# Side-chain swaps in an antibody Fv against a carboxymuconolactone decarboxylase-like protein

The target was a bacterial carboxymuconolactone decarboxylase-like domain-containing protein.

Target sequence: MARITTITALAALYRTDQIDFHLRKGLDNGLTKDELVEAITHLAFYAGWPAAMTAMKTLKTIVEQAEGDTG

Starting Fv, numbered sequentially along each chain: VH: QVQLQESGPGLVEPSGTLSLTCAVSGGSITSRSLWTWVRQTPGTGLEWIGEILSDGDTKYNPSLKSRVTISVDKSKNQFSLKLSSVIAADTAAYYCARLDNLLSGYDYWGQGTLVTVSS VL: DIQMTQSPSSLSASVGDRVSITCRASQNSNDYLNWYQQKPGKAPKLLINADGTLASGVPSRVSGSGSGTDFTLTISSLQSEDFATYYCQQYYGNSVTFGQGTKVEIK

Predicted starting complex, target first:
């Protein structure tokens, strides 16, 4: 919960330099890819498309590197 | 595979309301995709109208926002467009489309339906 | 808002030619640009998505490049099925914007 709020705030402030770290920590701490995708998608409706698209690209890269198996 | 099909009246009187429905098959409208309306004229080309998430959140083209309502009916697997106070310039081919995710582009489109604004 | 300007508005080419279509954004858009093909009477068809990936079924002779404000669609060896109108499209701020289109005709 607090991690999702931090991610959306960083994306809304165009802080892409920090969003990678928080996305990784969110996944490590039990947030699912789908929860993050949902949060980022709604962000596009409020903070604008470019910030949300950059966050989504960052999440896609993280998930592809991790090979997707987290059980 | 996902298929989209527009339906609705092809002729609308000036000052009336344009009303279209997009039926979705081969997939579920409750997915996390965005469900989109776009129109096209030879004069203005392709113009985004707006899109809706399955939970009802909408985003509209600022130039049309005062006249546009997009809605979703999960039980019928459909989403719809209403455009009020139509004028001749609203004559266009209307397409529904899917944005699978923010990076995917509009990967599925309906075949389009022509709506003419005329008395 | 952002404006997307395509060049040229039309071109004539022969089968086998290499063609390039440019799309210029009026402001830097963070490189997220889609390309579509449209044939008369048909809906647009996605060619290249904002992630730079070719859509399913799009032949490898189609490619995209560019960043910032200048983007290019290239067809390395034009085929008869490539005669169509091509559109670029971006997301910016609170809206979605398409280019005005580039018509590719047979010479």
């Amino acid at each position: 919960m607090a991690r999702i709020t931090t991610i959306t705030a960083l994306a809304a402030l165009y802080r892409t330099d920090q969003i990678d770290f928080h996305l990784r920590k969110g996944l490590d701490n039990g947030l699912t890819k789908d929860e993050l995708v949902e949060a980022i998608t709604h962000l596009a409706f409020y903070a604008g498309w470019p910030a949300a698209m950059t966050a989504m690209k960052t999440l896609k890269t993280i998930v592809e590197q991790a090979e997707g198996d987290t059980g | 595979q996902v298929q989209l099909q527009e339906s609705g009246p092809g002729l609308v009187e000036p000052s009336g309301t344009l009303s279209l429905t997009c039926a979705v098959s081969g997939g579920s409208i409750t997915s996390r995709s965005l469900w989109t309306w776009v129109r096209q004229t030879p004069g203005t080309g392709l113009e985004w109208i707006g899109e809706i998430l399955s939970d009802g959140d909408t985003k509209y083209n600022p130039s049309l926002k005062s006249r546009v309502t997009i809605s979703v009916d999960k039980s019928k697997n459909q989403f719809s467009l209403k455009l009020s106070s139509v004028i001749a310039a609203d004559t266009a081919a209307y397409y529904c489309a899917r944005l699978d995710n923010l990076l995917s582009g509009y990967d599925y489109w309906g075949q389009g339906t022509l709506v003419t604004v005329s008395s | 808002d952002i404006q997307m300007t395509q060049s040229p508005s039309s071109l004539s080419a022969s089968v086998g030619d290499r063609v390039s279509i440019t799309c210029r954004a009026s402001q830097n858009s963070n490189d997220y640009l889609n390309w579509y093909q449209q044939k008369p009477g048909k809906a647009p068809k996605l060619l290249i998505n904002a992630d730079g990936t070719l859509a399913s079924g799009v032949p490898s002779r189609v490619s995209g490049s560019g960043s910032g404000t200048d983007f290019t669609l290239t067809i390395s060896s034009l085929q008869s099925e490539d005669f169509a109108t091509y559109y670029c499209q971006q997301y910016y701020g609170n809206s979605v914007t398409f280019g005005q289109g580039t018509k590719v005709e047979i010479k």

Every structure was predicted, and every binding outcome was inferred from those models rather than measured.

## Variant 1

VH L34F + VH E51D + VH L103V lowered predicted affinity. VH Phe34 added target Thr41 to its contacts, but the shorter VH Asp51 only grazed target Trp49. VH Val103 lost target Met53 and Lys57 while picking up Val37. Shortening two side chains may have cost more packing than the ring supplied.

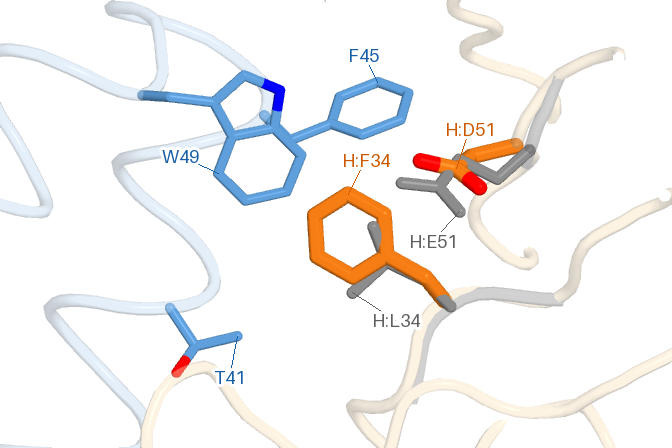
VH L34F and VH E51D near target Thr41, Phe45 and Trp49, with old side chains gray, new ones orange and target residues blue. In every panel, a dashed line is a polar contact in that particular model; some don't hold up in repeat predictions, and the text doesn't count them.

## Variant 2

VH R32K + VH L34Y + VL L33T was predicted to improve binding and became the parent sequence. VH Tyr34 kept leucine's contacts with target Phe45 and Trp49, reached Thr41, and hydrogen-bonded to the Thr41 and Phe45 backbones. VH Lys32 lay against target Glu38 as arginine had, and VL position 33 made no lasting contact. Tyrosine's added reach and hydroxyl offered a plausible explanation, but that swap was not isolated.

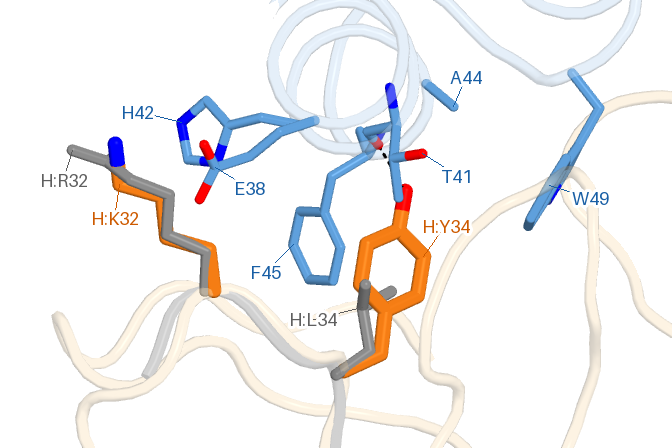
VH L34Y and VH R32K with target Glu38, Thr41, Phe45 and Trp49.

## Variant 3

Predicted binding was far weaker with VH K59Y + VH L99M + VH L103W. In the parent sequence, VH Lys59 bonded to the backbone of target Ala44 and Phe45, VH Leu99 touched target Trp49, and VH Leu103 touched target Met56. The variant could not be placed reliably, so crowding by the two new aromatic side chains remained conjecture.

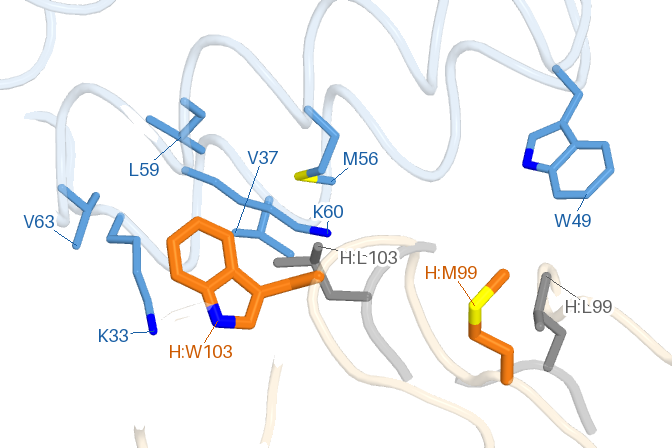
VH L103W and VH L99M among target residues including Val37, Trp49, Met56 and Lys60.

## Variant 4

VH K59L + VL N94K raised predicted affinity, and both swaps were carried forward. VH Leu59 gave up lysine's hydrogen bonds and rested on target Phe45 and Trp49. VL Asn94 had only skimmed the target, whereas VL Lys94 lay against target Phe45 and Tyr46 and bonded to the Tyr46 backbone. Together they probably covered this aromatic patch more fully.

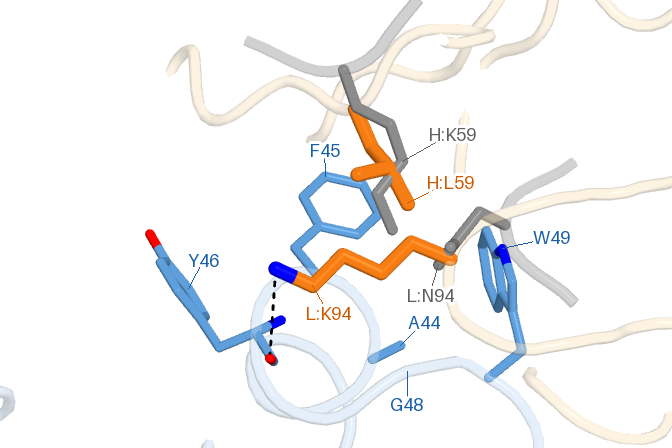
VH K59L and VL N94K beside target Phe45, Tyr46 and Trp49.

## Variant 5

VH Y34L + VL Y91F left predicted binding about the same, and the parent sequence stood. VH Leu34 lost the hydrogen bond to the target Thr41 backbone but still touched Thr41, Phe45 and Trp49. VL Phe91 preserved the contacts with target Trp49 and Met53. Neither hydroxyl appeared essential here, which tempered the case for tyrosine in variant 2.

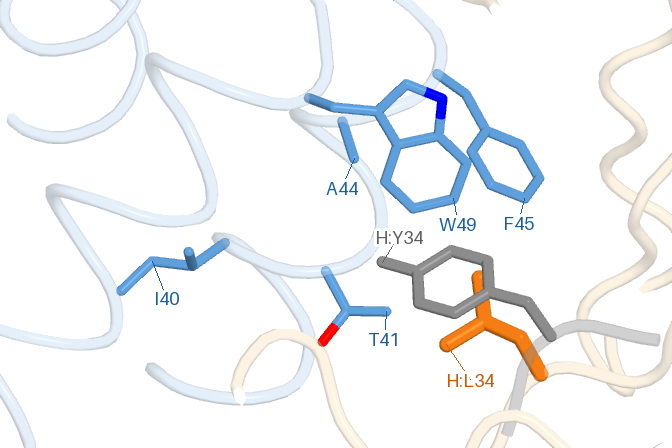
VH Y34L facing target Thr41, Ala44, Phe45 and Trp49.

## Variant 6

VH L99M + VL D51E was predicted to bind better and became the new parent sequence. VH Met99 met target Trp49 as leucine had. VL Glu51 kept the salt bridge to target Lys60 but lost the one to Lys57, while VH Asp57 gained contact with target His42. These small changes did not clearly explain the gain.

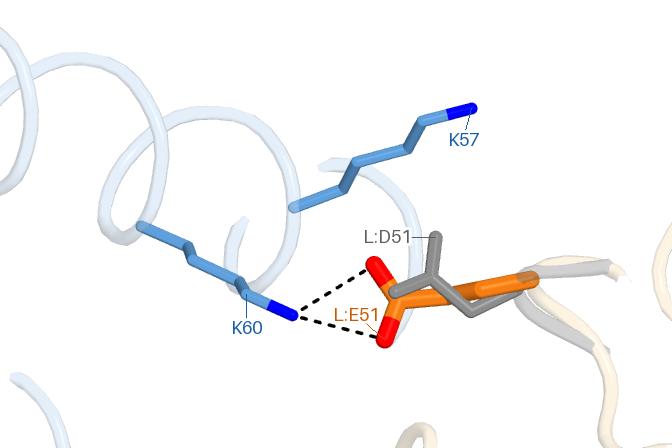
VL D51E with target Lys57 and Lys60.

## Variant 7

Predicted affinity was essentially unchanged by VH D57S + VL S95A, which was not kept. VH Ser57 still touched target Phe45 but lost His42 and the hydrogen bond to Tyr46, suggesting that these contacts were dispensable. VL position 95 only brushed target Trp49 with either side chain.

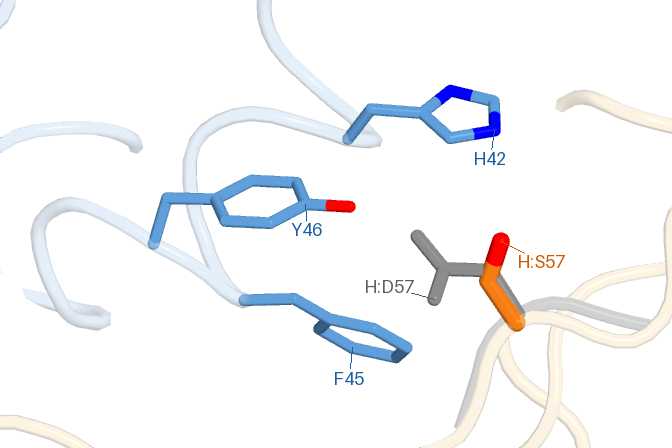
VH D57S near target His42, Phe45 and Tyr46.

## Variant 8

VH Y34L + VH L102P + VL E51D was predicted to impair binding severely. VH Pro102 stayed in the target's hydrophobic patch but exchanged Ala52 for Thr41, and VH Glu51 lost target Phe45 and Trp49. VH Leu34 lacked tyrosine's hydrogen bond, while VL Asp51 still paired with target Lys60. Since those two residues had been tolerated together in variant 5, proline was the likeliest cause, perhaps by distorting CDR-H3.

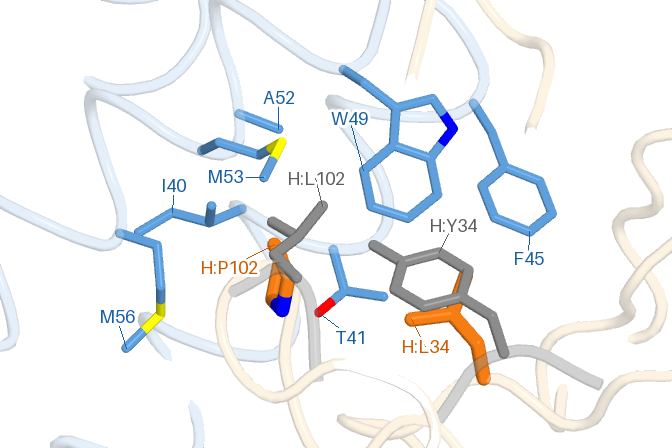
VH L102P and VH Y34L with target Ile40, Thr41, Trp49, Ala52 and Met56.

## Variant 9

With VH Y34D + VL G93F, predicted affinity was much lower. VH Asp34 scarcely reached target Thr41, Phe45 and Trp49, which tyrosine had covered. VL Phe93 kept glycine's backbone hydrogen bond to target Trp49, but neighboring VL Lys94 lost its own. A charge beside the aromatic patch, added bulk in CDR-L3, or both could have been responsible.

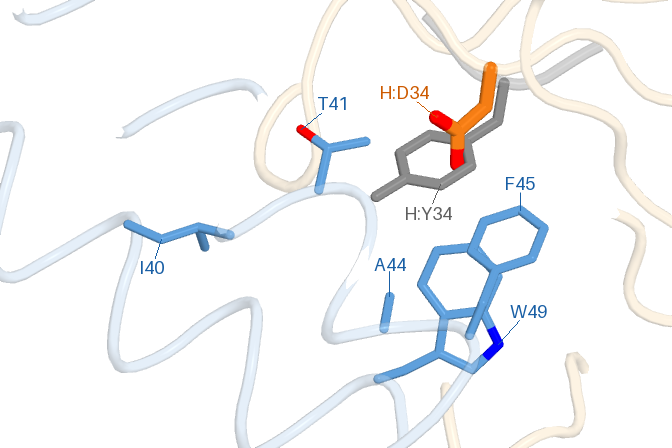
VH Y34D beside target Thr41, Phe45 and Trp49.

## Variant 10

VH S31T + VH L102V made no appreciable difference to predicted binding and was not adopted. VH Val102 lost target Ile40 but retained Trp49, Ala52, Met53 and Met56, so a smaller aliphatic side chain seemed sufficient. VH position 31 lost only a marginal contact with target Thr41.

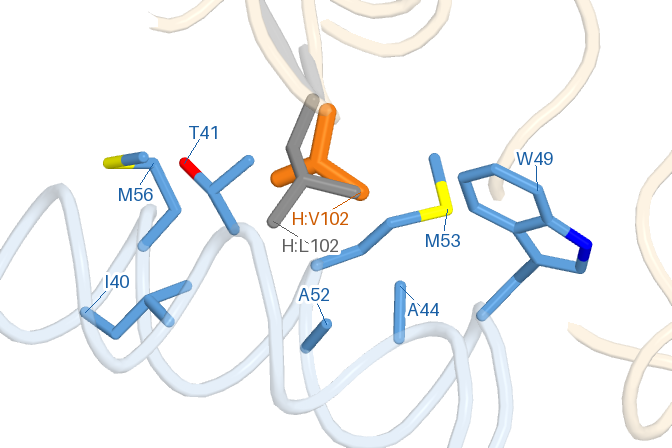
VH L102V amid target Ile40, Trp49, Ala52, Met53 and Met56.

## Variant 11

VH D55T + VH L103D was predicted to bind worse. VH Thr55 preserved the hydrogen bond to target His42. VH Asp103 abandoned leucine's packing against target Met53, Met56 and Lys57 for a salt bridge to Lys60, and VL Glu51 lost its bridge to that same lysine. The variant thus appeared to sacrifice hydrophobic contact merely to move an ion pair.

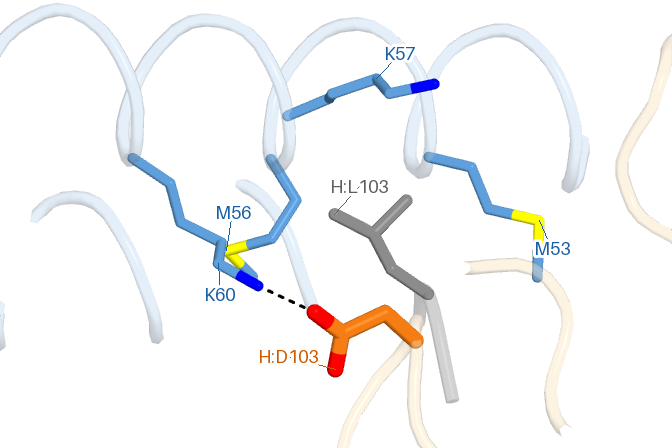
VH L103D with target Met53, Met56, Lys57 and Lys60.

## Variant 12

Restoring two starting residues through VH Y34L + VH L59K weakened predicted binding. VH Leu34 again lost the bond to target Thr41. VH Lys59 bonded to the target Phe45 backbone but left Trp49, and VL Lys94 lost contact with target Phe45. Because VH Y34L had been tolerated in variant 5, the result pointed to a preference for a nonpolar residue at VH position 59.

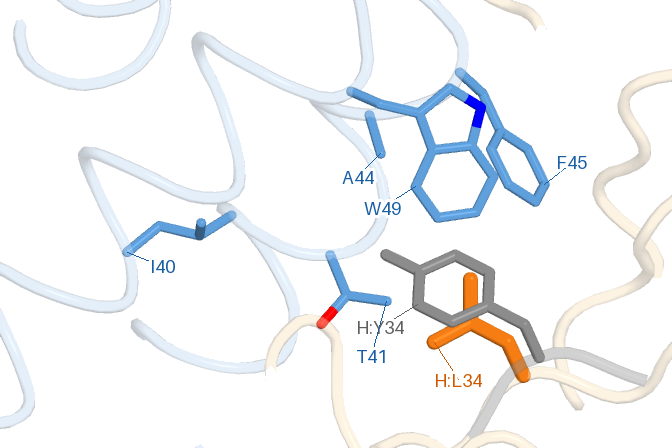
VH Y34L near target Thr41, Phe45 and Trp49.

## Variant 13

VH E51W + VH L103D gave far lower predicted affinity. The swaps replaced VH Glu51, which lay against target Phe45 and Trp49, and VH Leu103, which covered target Met53 and Met56. No dependable model of the new contacts emerged. The drop exceeded that of variant 11, which shared VH L103D, hinting that tryptophan was too large for its site.

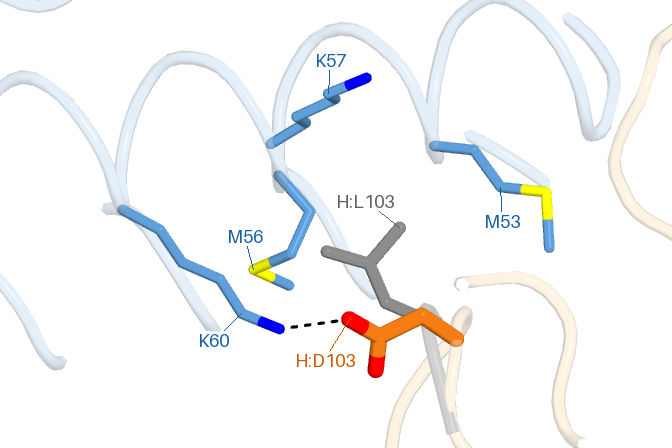
VH L103D alongside target Met53, Met56, Lys57 and Lys60.

## Variant 14

For VH D55E + VH L59P + VL Y92I, predicted binding was much weaker. Previously, VH Asp55 had bonded to target His42, VH Leu59 had covered target Phe45 and Trp49, and VL Tyr92 had grazed target Pro50. Proline may have disturbed the CDR-H2 backbone, but the modelled complex was too uncertain to assign a cause.

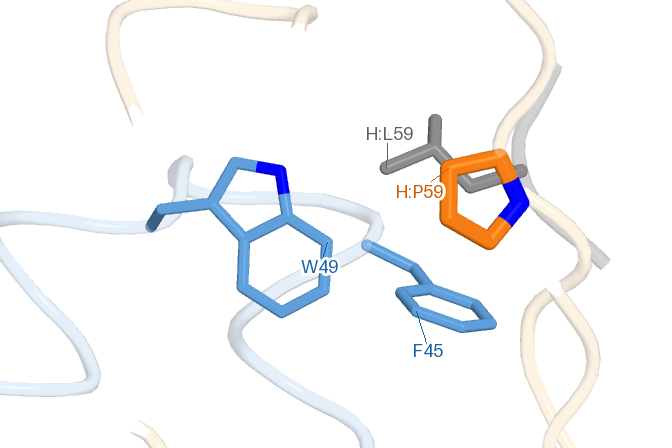
VH L59P overlaid on the parent sequence's pose, with target Phe45 and Trp49.

## Variant 15

VH S31D + VH L59V was predicted to bind about as well as the parent sequence, which was retained. VH Val59 held on to target Phe45 but not Trp49, and VH Asp31 made no stable contact. Set beside variant 12, this suggested that nonpolar character at VH position 59 mattered more than reaching target Trp49.

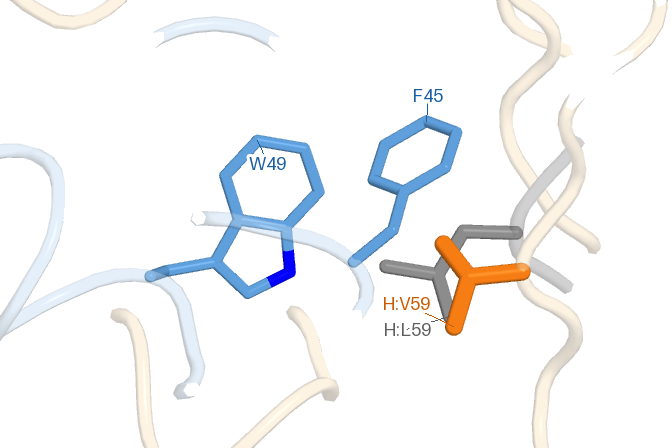
VH L59V next to target Phe45 and Trp49.

## Variant 16

VH K32S + VH D57N had little effect on predicted affinity and was not carried forward. Like lysine, VH Ser32 stayed at the fringe of target Val37 and Thr41. VH Asn57 lost target His42 but kept Phe45 and the hydrogen bond to Tyr46. As in variant 7, a negative charge there seemed unnecessary.

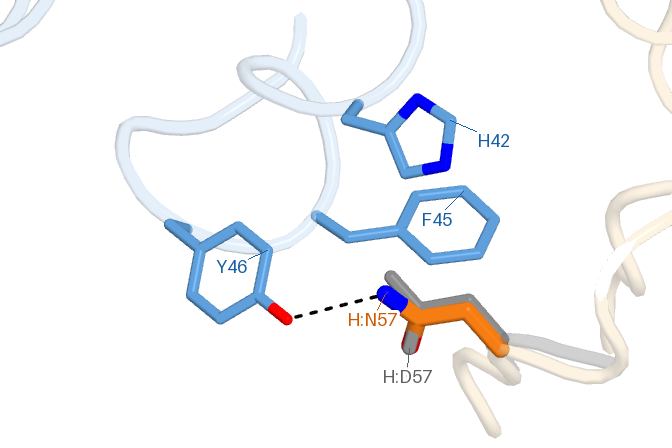
VH D57N with target His42, Phe45 and Tyr46.

## Final design and target preferences

Variant 6 was the best overall, carrying VH R32K + L34Y + K59L + L99M and VL L33T + D51E + N94K. Its predicted binding was far stronger than that of the starting Fv, although the interface was modelled with only moderate confidence.

Final sequence: VH: QVQLQESGPGLVEPSGTLSLTCAVSGGSITSKSYWTWVRQTPGTGLEWIGEILSDGDTLYNPSLKSRVTISVDKSKNQFSLKLSSVIAADTAAYYCARMDNLLSGYDYWGQGTLVTVSS VL: DIQMTQSPSSLSASVGDRVSITCRASQNSNDYTNWYQQKPGKAPKLLINAEGTLASGVPSRVSGSGSGTDFTLTISSLQSEDFATYYCQQYYGKSVTFGQGTKVEIK

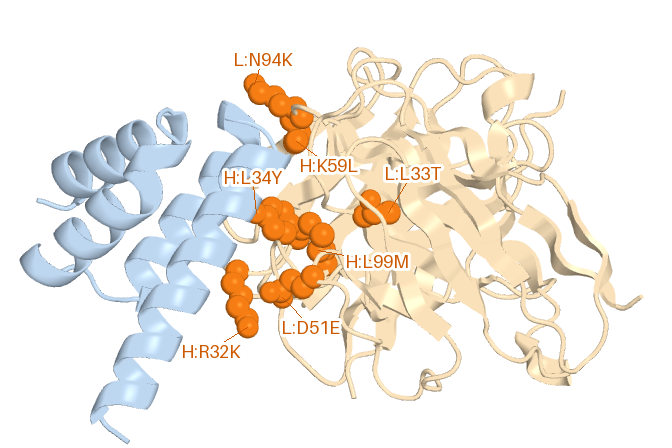
The final complex, with the target pale blue, the Fv pale orange and side chains that differ from the start as orange spheres.

The predictions favored nonpolar coverage of target Phe45 and Trp49. Tyrosine or leucine served at VH position 34, and leucine or valine at VH position 59, supported by VH Glu51, VH Met99, VL Lys94, VL Val96 and an aromatic ring at VL position 91. Against target Met53 and Met56, they favored leucine or valine at VH position 102 and leucine at VH position 103.

Polar contacts bordered this core in the best model: VH Asp55 with target His42, VL Tyr32 with target Thr54, VL Glu51 with target Lys60, and the VL Gly93 backbone with that of target Trp49. VH positions 31, 32 and 57 and VL position 95 tolerated the swaps tried.

The predictions disfavored variants with charge at VH positions 34, 59 or 103, proline at VH positions 59 or 102, or large rings at VH positions 51, 59 or 103 or VL position 93. Because every variant combined swaps, each single-position preference remained an inference.